Design review of an antibody Fv against a Pseudoalteromonas transcriptional regulator

The target was a helix-turn-helix transcriptional regulator from Pseudoalteromonas, or possibly one domain of it.

Target sequence: MDKLLTADELAIFLRTSRAQIYNTINKGGDGVDIPQSIKLGRRRLWPRCAIDQWVEHKLSEMKDKTPEEVIITAEKTINRI

The site was mostly helical. It ran from target L5 to R18, including a loop at R15, T16 and S17, and took in a second stretch from R48 to M62 along with I78. The binder was an antibody Fv, with its heavy and light chains each numbered sequentially.

Starting design: VH: EVKLLESGPGLVQPSQTLSLTCTVSGFSRTLQIDSWVRQPPGKGLEWIAAILPVGRKLYNSALKSRLSINRDTSKSQVFLKMNSLQTEDTAIYFCTREELPVTIDYWGPGTMVTVSS VL: DIQMTQSPPSLSASLGDKVTITCQASQDIDTGLAWYQQKPGKAPRQLIRYASTLDLGTPSRFSGSGSGRDFSFSISNVASEDIASYYCLQLSPRSTFGAGTKLEIK

Modelled complex:
């Protein structure tokens, strides 16, 4: 079965905070600025596959940009997480 | 089995630039955080820098102006550069890898760097 | 940056004792803390992640607890192979090690 991460586990992996993850979700950034979550009852969790896909997408964006675009994108990602 | 191995110059003079390479071999997952940690002789561990899966770089604030971490995934290598070396930078330098899910933490054996005039 | 205050700096224990090491963070770090063991002449090894989750292969006599700012690490039934230095590490956003605790067996 696919592994599910909690907000605390995801925050540690992304080197951010639980508060920042929920702030991102409230601003509509789920699946964009952080990996896509799912809800299982009252719990919000992150499947490993969603994290893999999100990382692959972010890396792909960086490879397709000029050095200036990569710097701007990396700064934007850091600031929103 | 994933294995990490540090390589570097051994002996360097003050004011020079340190360049370290961590070579990763064996099976590795796609989601990893790579880090550098140092330990002066007889002293504790000091975290230096990390590079996250999306390429975000994090540096020890006290050292940040002198540090650069980079990763070349096609060669399975992680690099550390440190400018303006001082004798206080003498330490064993370790590279480490953390893989998601965080159940296994890999460390190299370390490489000794001596900064002496 | 977040400071980690680790106590005590050293411990002397007899075989079979229970020992406890503490770390205090200067800010709330939730459960973003790991415990490391470093035997003489070796690279460190992670024993515990997320404050209380034992890594694969960590003997059950090791335990961790805490959240927020105050964290504890304990070894029950101390054995001779536990001679090492122990470090806490906080992981968010920039990592910081505690100063370490040297465990000796008398």
């Amino acid at each position: 079965m696919d592994k599910l991460l909690t907000a605390d586990e995801l925050a540690i992996f992304l080197r951010t905070s639980r508060a920042q993850i929920y702030n991102t979700i409230n601003k509509g950034g789920d699946g964009v600025d952080i990996p896509q979550s799912i809800k299982l009852g009252r719990r919000r969790l992150w499947p490993r596959c969603a994290i893999d896909q999100w990382v692959e997408h972010k890396l792909s964006e960086m490879k397709d940009k000029t050095p200036e675009e990569v710097i701007i994108t990396a700064e934007k990602t850091i600031n929103r997480i | 089995e994933v294995k990490l191995l540090e390589s570097g110059p051994g002996l360097v003079q003050p004011s020079q630039t340190l360049s370290l390479t961590c070579t990763v071999s064996g099976f590795s997952r796609t989601l990893q955080i790579d880090s550098w940690v140092r330990q002066p002789p007889g002293k504790g561990l000091e975290w230096i820098a990390a590079i996250l899966p999306v390429g975000r770089k994090l540096y020890n604030s006290a050292l940040k102006s002198r540090l650069s971490i980079n990763r070349d995934t096609s060669k399975s290598q992680v690099f550390l550069k440190m400018n303006s070396l001082q004798t206080e930078d003498t330490a064993i330098y370790f590279c480490t890898r953390e893989e998601l899910p965080v159940t296994i933490d890999y460390w190299g054996p370390g490489t000794m760097v001596t900064v002496s005039s | 940056d977040i400071q980690m205050t680790q106590s005590p700096p050293s411990l002397s224990a007899s075989l079979g004792d229970k020992v406890t090491i503490t770390c205090q963070a200067s800010q709330d770090i939730d459960t973003g803390l790991a415990w490391y063991q470093q035997k003489p002449g070796k690279a460190p090894r992670q024993l515990i992640r997320y404050a209380s989750t034992l890594d694969l292969g960590t003997p059950s006599r090791f335990s961790g607890s805490g959240s927020g700012r105050d964290f504890s690490f304990s070894i029950s039934n101390v054995a001779s192979e536990d001679i090492a230095s122990y470090y806490c590490l906080q992981l968010s956003p920039r990592s910081t090690f505690g100063a370490g605790t040297k465990l000796e067996i008398k």

All structures and binding effects described here were inferred by computation, not measured. Each trial was built on and compared with the reference, the best design up to that point, which at first was the starting design.

Trial 1. The variant with heavy-chain L52R/L58M and light-chain Y50E was predicted to bind far less strongly than the reference. In CDR-H2, L52 had rested against target L14 and R15, and L58 against R15, while Y50 in CDR-L2 had covered target E9 and I12. The variant could not be placed reliably, so its contacts were unknown. An arginine beside R15 and a glutamate beside E9 could each have caused charge repulsion, but their effects were not separated.

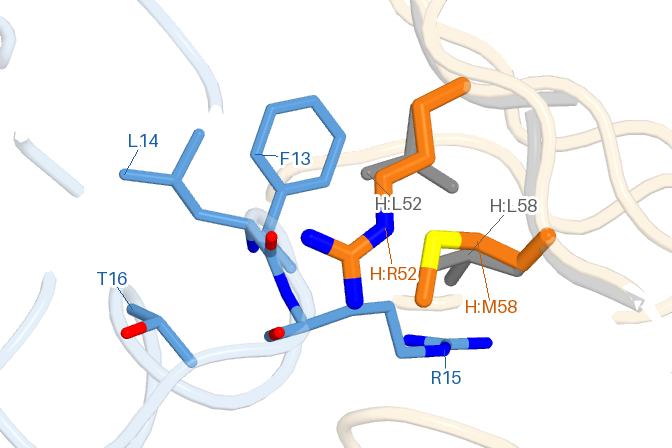
Heavy-chain L52R/L58M near target L14 and R15, with the variant laid onto the earlier design's pose and old side chains in gray, new ones in orange and target residues in blue. Each close-up shows one of several predicted models, with close polar atoms joined by dashes; the description keeps to bonds found in a majority of the models.

Trial 2. The heavy-chain L100D change hurt predicted binding. This CDR-H3 leucine had nestled among target L5, F13, R48 and I51, with a backbone hydrogen bond to R48. No dependable pose emerged with aspartate. Although R48 offered a positive charge, the surroundings were mostly hydrophobic, and burying a short carboxylate there probably cost more than any attraction could repay.

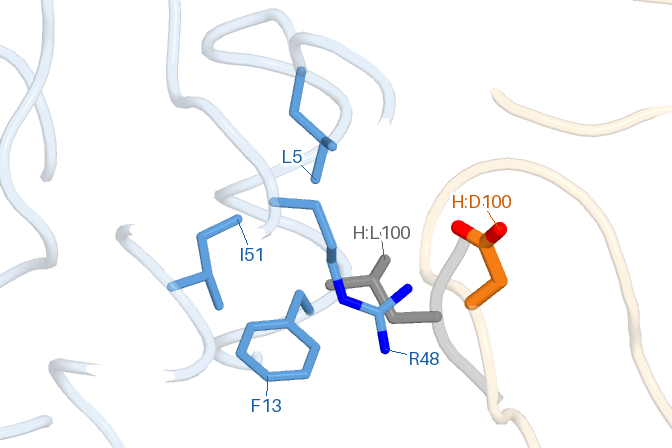
Heavy-chain L100D with target L5, F13, R48 and I51.

Trial 3. The computed effect of heavy-chain L31W/L58G with light-chain L91I was severely detrimental. Heavy-chain L31, in CDR-H1, had fitted among target F13, R48, I51, D52 and V55, and heavy-chain L58 had flanked target R15. In CDR-L3, L91 had contacted target I12 and made a backbone hydrogen bond to R15. The variant's placement was uncertain. Tryptophan may have been too large, glycine removed a contacting side chain, and isoleucine moved a branch closer to the backbone; any of these could have contributed.

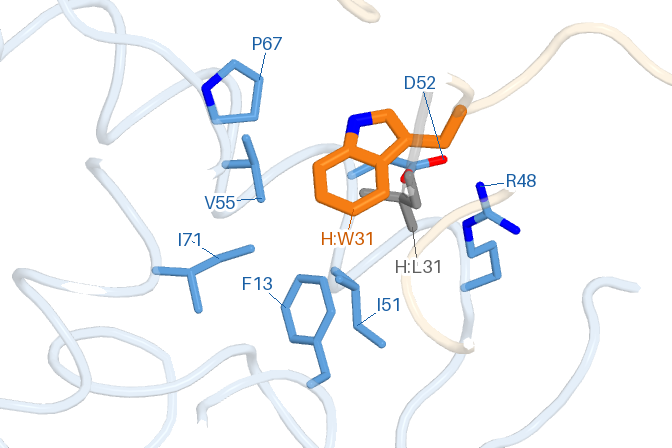
Heavy-chain L31W with target F13, R48, I51, D52 and V55.

Trial 4. With heavy-chain L58I, the binder was expected to bind about as tightly as the reference. Isoleucine lay against target R15 just as leucine had. Arginine has a hydrocarbon stalk beneath its charged tip, and either isomer could apparently serve as its neighbor. With no gain, the mutation was not kept.

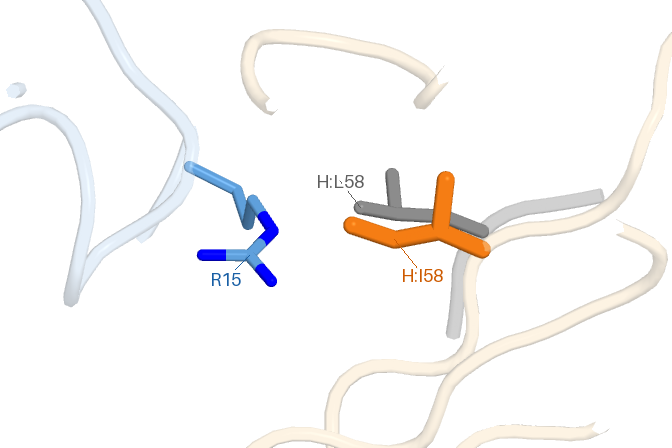
Heavy-chain L58I beside target R15.

Trial 5. The heavy-chain T30A/P53S/L58V variant behaved in the model as a badly compromised binder. T30, in CDR-H1, had only grazed target R48 and D52, whereas P53 in CDR-H2 had sat against target F13 and V55, and L58 against R15. The model settled on no clear arrangement for the variant. Exchanging a rigid, nonpolar proline for serine on a hydrophobic surface was a plausible cause, though the shorter side chains at the other positions may also have mattered.

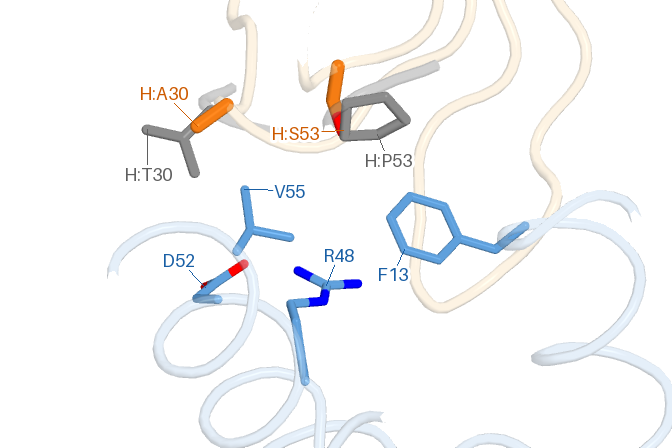
Heavy-chain T30A/P53S with target F13, R48, D52 and V55.

Trial 6. The variant carrying heavy-chain L31Y/V54P and light-chain S92Q was predicted to bind less strongly than the reference. Heavy-chain L31 had occupied the patch around target F13 and I51, and V54 in CDR-H2 had met target W54, V55 and K58. In CDR-L3, S92 had hydrogen-bonded to the backbone of target T16. Without a trustworthy pose, the explanation remained tentative: tyrosine might have crowded the patch, proline might have bent the loop, and glutamine might have been too long for the serine's bond.

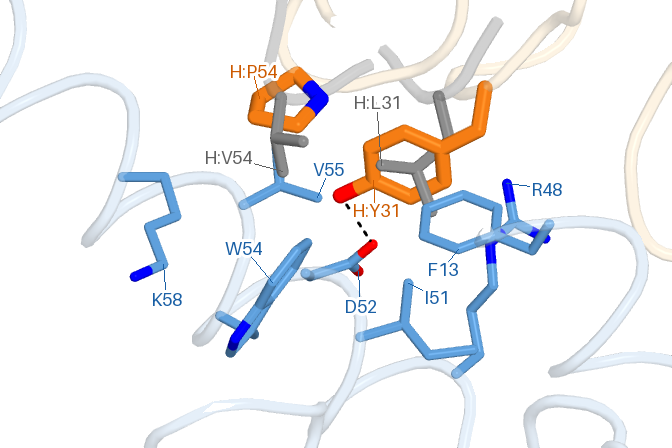
Heavy-chain L31Y/V54P with target F13, I51, W54, V55 and K58.

Trial 7. The light-chain Y50G change was roughly neutral for predicted binding. Glycine gave up the tyrosine's contact with target E9 and only brushed I12. Light-chain L91 also lost its backbone hydrogen bond to target R15, and light-chain R49 came near the like-charged target K3. The contacts did not explain why these changes cost so little, but the result suggested that the ring was dispensable. The reference kept Y50.

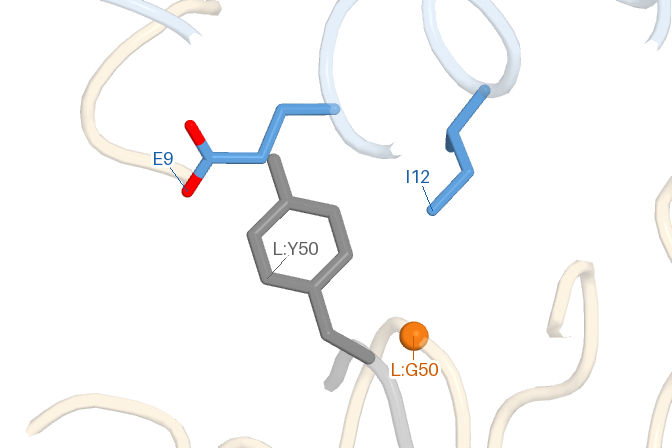
Light-chain Y50G with target E9 and I12.

Trial 8. The effect of light-chain P93G on predicted binding was favorable. The CDR-L3 proline had made only glancing contact with target R15, whereas glycine formed a backbone-to-backbone hydrogen bond with it. Glycine has the amide hydrogen that proline lacks and allows more backbone conformations, either of which could have helped the loop fit.

Elsewhere, light-chain D30 gained a hydrogen bond to the backbone of target R18, and heavy-chain R29 was no longer close to the like-charged target R48. Light-chain L91 and S92 lost their hydrogen bonds to target R15 and T16, so the benefit appeared to come from a net rearrangement. This variant became the reference.

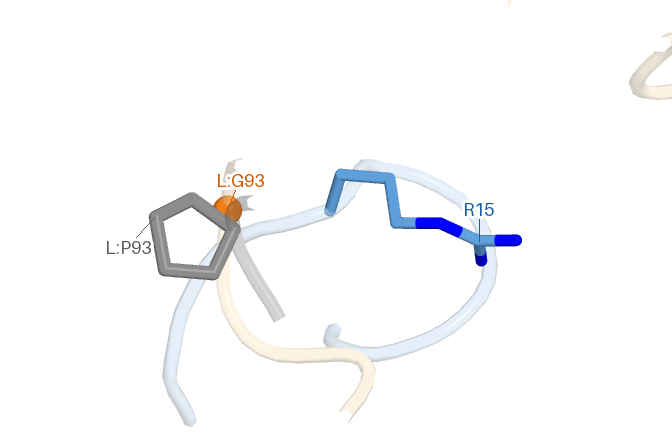
Light-chain P93G beside target R15.

Trial 9. With heavy-chain R29Y/I33M/P53V, the binder was expected to bind less tightly. In CDR-H1, R29 had skimmed target R48, and tyrosine found no lasting partner. I33 had bridged target F13 and R15, but methionine retained only R15. Valine preserved the proline's contacts with target F13 and V55. Heavy-chain L100 also lost target L5, and light-chain D30 and G93 lost their hydrogen bonds to the target backbone. These distant losses suggested a shift of the whole interface that could not be traced to one mutation.

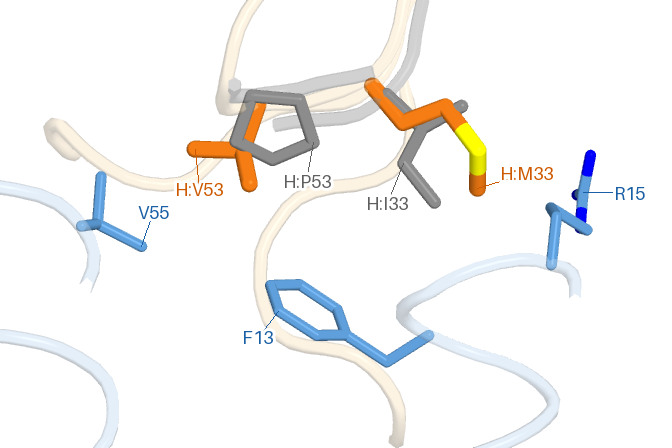
Heavy-chain I33M/P53V with target F13, R15 and V55, with the old binder laid onto the new pose.

Trial 10. Light-chain T31I behaved in the model as an improved binder. The CDR-L1 threonine had hydrogen-bonded to target D8, and isoleucine replaced that bond with side-chain packing against the same residue. Heavy-chain L52 regained contact with target L14, although light-chain D30 came close to the like-charged D8. A hydrogen bond that competes with water is often worth little, so the larger nonpolar side chain may have offered the better fit. T31I joined P93G in the reference.

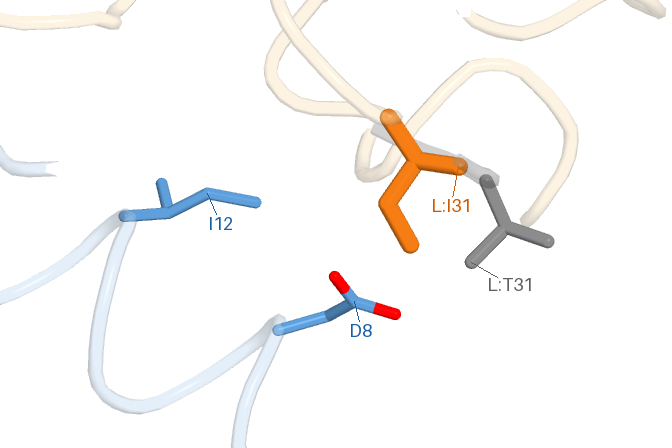
Light-chain T31I with target D8 and I12.

Trial 11. The heavy-chain V54L variant was predicted to bind less strongly than the reference. Leucine kept the valine's contacts with target W54, V55 and K58 and extended to L59 and M62, while heavy-chain R56 gained a hydrogen bond to target N79. However, heavy-chain L52 lost target L14, and heavy-chain P53 lost target V55. The longer side chain may have propped CDR-H2 away from its seat, trading central contacts for peripheral ones.

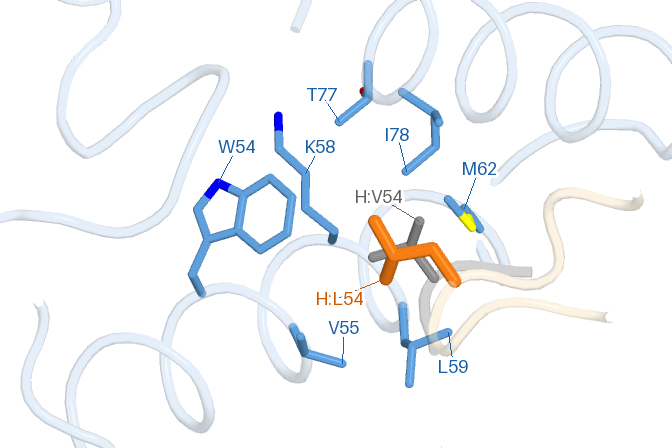
Heavy-chain V54L with target W54, V55, K58, L59 and M62.

Trial 12. Combining heavy-chain P53V/V102E with light-chain D30E hurt predicted binding. Heavy-chain V53 kept the proline's contacts with target F13 and V55, and position 102 in CDR-H3 had no stable target contact before or after. In CDR-L1, E30 retained the hydrogen bond to target R18 and added packing with S17 and R18, but stayed near the like-charged D8.

Heavy-chain L100 and P101 picked up target R48, and heavy-chain R56 bonded to target N79. Against these gains, heavy-chain L52 lost target L14, heavy-chain V54 lost target K58, and light-chain G93 lost its bond to target R15. That bond had also disappeared in trial 9, which shared P53V, but neither trial isolated the mutation.

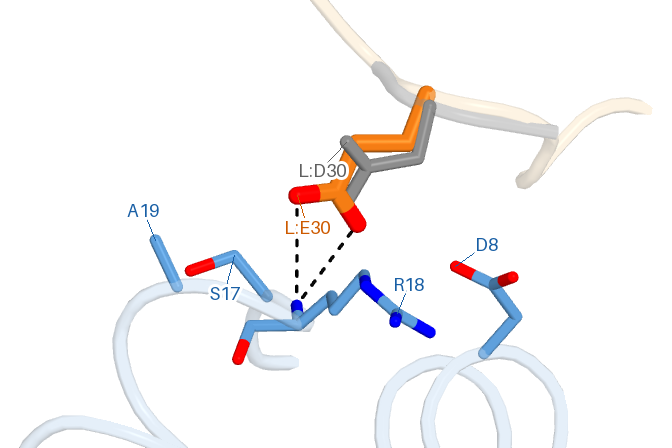
Light-chain D30E with target D8, S17 and R18.

Trial 13. The computed effect of heavy-chain L31F/R56K with light-chain G93H was strongly detrimental. Phenylalanine left the leucine's place by target F13, R48 and I51 and lay instead along D52, V55, E56 and L59, as though the ring did not fit. In CDR-H2, lysine kept the arginine's contact with target I78 but not its hydrogen bond to the L14 backbone. Histidine lost the glycine's bond to target R15, and heavy-chain L52 lost target L14. Each mutated position thus gave up an interaction, and the penalty may have been shared.

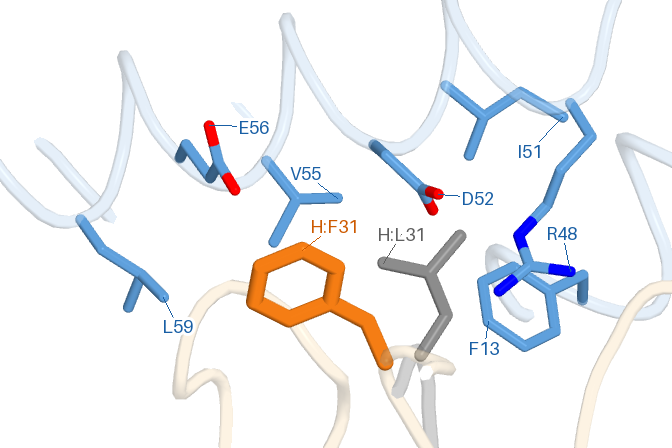
Heavy-chain L31F with target F13, I51, D52, V55, E56 and L59.

Trial 14. With heavy-chain L31G/L52I/L100W, the binder was expected to bind far less tightly. Glycine left only faint contact with target F13 and V55, and I52 held target R15 but not L14. In this reference, L100 had contacted target L5 and F13 and made a backbone hydrogen bond to R48. Tryptophan spread across L5, F13, R48 and I51 and hydrogen-bonded to D52 instead.

Heavy-chain P101 gained target R48, but heavy-chain R29 approached that like charge and heavy-chain V54 lost target V55. Whatever the tryptophan contributed, it apparently could not offset the vacated L31 site and the looser CDR-H2.

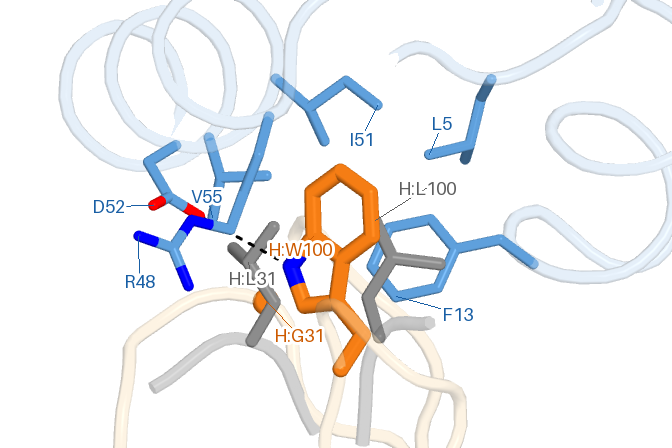
Heavy-chain L31G/L100W with target L5, F13, R48, I51, D52 and V55.

Trial 15. The variant with heavy-chain R29S/P101G and light-chain G32A behaved in the model as an improved binder. Heavy-chain R29 had lacked a consistent partner, and serine lightly touched target R48. In CDR-H3, glycine gave up the proline's contact with target K3 and also grazed R48. In CDR-L1, alanine's methyl group turned a marginal approach to target I12 into real packing. Less positive charge near R48, a more flexible CDR-H3 and better coverage of I12 were all possible explanations. All three mutations were carried into the reference.

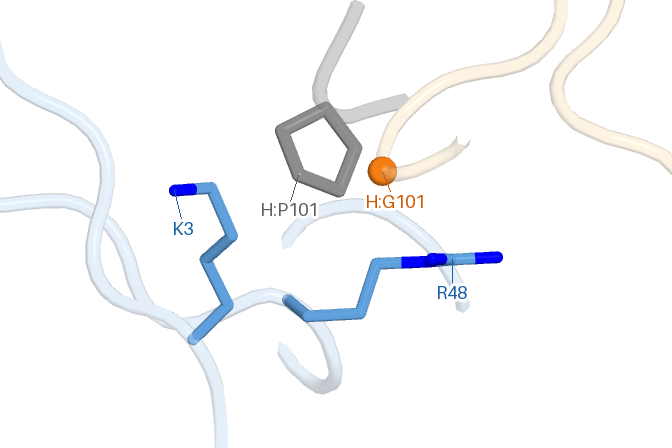
Heavy-chain P101G with target K3 and R48.

Trial 16. The heavy-chain G55N variant was predicted to bind about as strongly as the reference. The CDR-H2 glycine had made no persistent target contact, and asparagine only just reached target L59. The position seemed too peripheral for this mutation to matter, and glycine was retained.

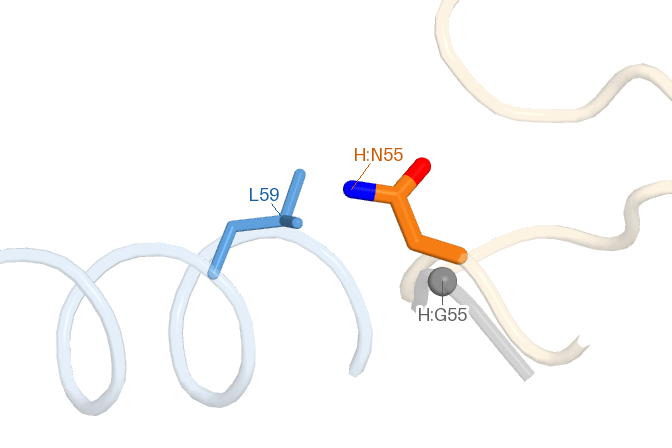
Heavy-chain G55N near target L59.

Trial 17. Combining heavy-chain I33Y/L58Y with light-chain L91F greatly hurt predicted binding. All three original side chains had bordered target R15, with heavy-chain I33 also touching target F13 and light-chain L91 touching target I12. The variant yielded no credible pose. Aromatic rings can pair well with arginine, but introducing them together probably overfilled the space around it.

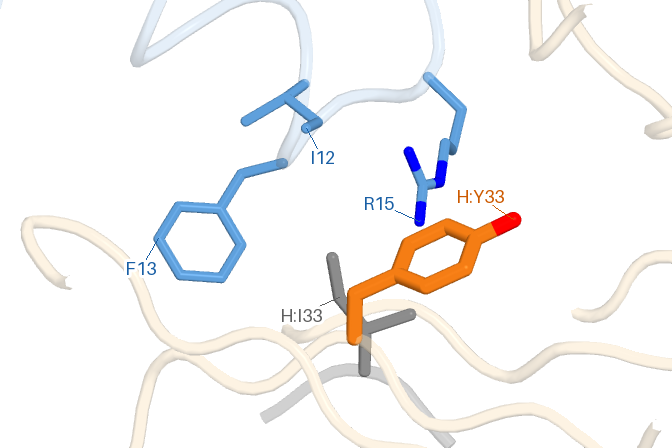
Heavy-chain I33Y with target I12, F13 and R15.

The best design was the one from trial 15, carrying heavy-chain R29S/P101G and light-chain T31I/G32A/P93G. It was predicted to bind far better than the starting design, and its interface was modelled with confidence.

Final design: VH: EVKLLESGPGLVQPSQTLSLTCTVSGFSSTLQIDSWVRQPPGKGLEWIAAILPVGRKLYNSALKSRLSINRDTSKSQVFLKMNSLQTEDTAIYFCTREELGVTIDYWGPGTMVTVSS VL: DIQMTQSPPSLSASLGDKVTITCQASQDIDIALAWYQQKPGKAPRQLIRYASTLDLGTPSRFSGSGSGRDFSFSISNVASEDIASYYCLQLSGRSTFGAGTKLEIK

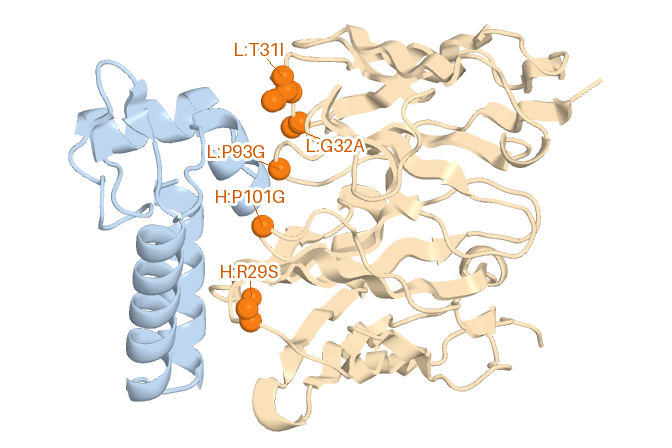
The whole final complex, with the target in pale blue, the binder in pale orange and the side chains that differ from the start as orange spheres.

Overall, the predictions favored compact nonpolar side chains over target F13 and its neighbors L5, I51, W54 and V55. Heavy-chain L31, I33, P53, V54 and L100 covered this surface. Aspartate at 100 and leucine at 54 were each unfavorable alone. Every variant with an aromatic or glycine at heavy-chain 31, or without proline at 53, also fared worse, though always alongside other mutations.

Target R15 was the other center of the interface. It formed a salt bridge with heavy-chain E98, which was never varied, and was enclosed by heavy-chain I33, L52 and L58 and light-chain L91. Heavy-chain R56 and light-chain G93 hydrogen-bonded to the target backbone there. The predictions favored glycine at 93 and aliphatic side chains around R15, with isoleucine tolerated at heavy-chain 58. Combinations that added positive charge or aromatic bulk there did poorly.

Along target D8 and I12, the predictions favored isoleucine at light-chain 31 and, as part of a combination, alanine at 32. Light-chain D30 ended with a salt bridge to target R18 despite lying near D8. Light-chain 50 and heavy-chain 55 each tolerated a substitution, but glutamate at light-chain 50, facing target E9, remained suspect. In general, the predictions favored small adjustments at the rim over longer side chains that added contacts while disturbing the fit around target F13, L14 and R15.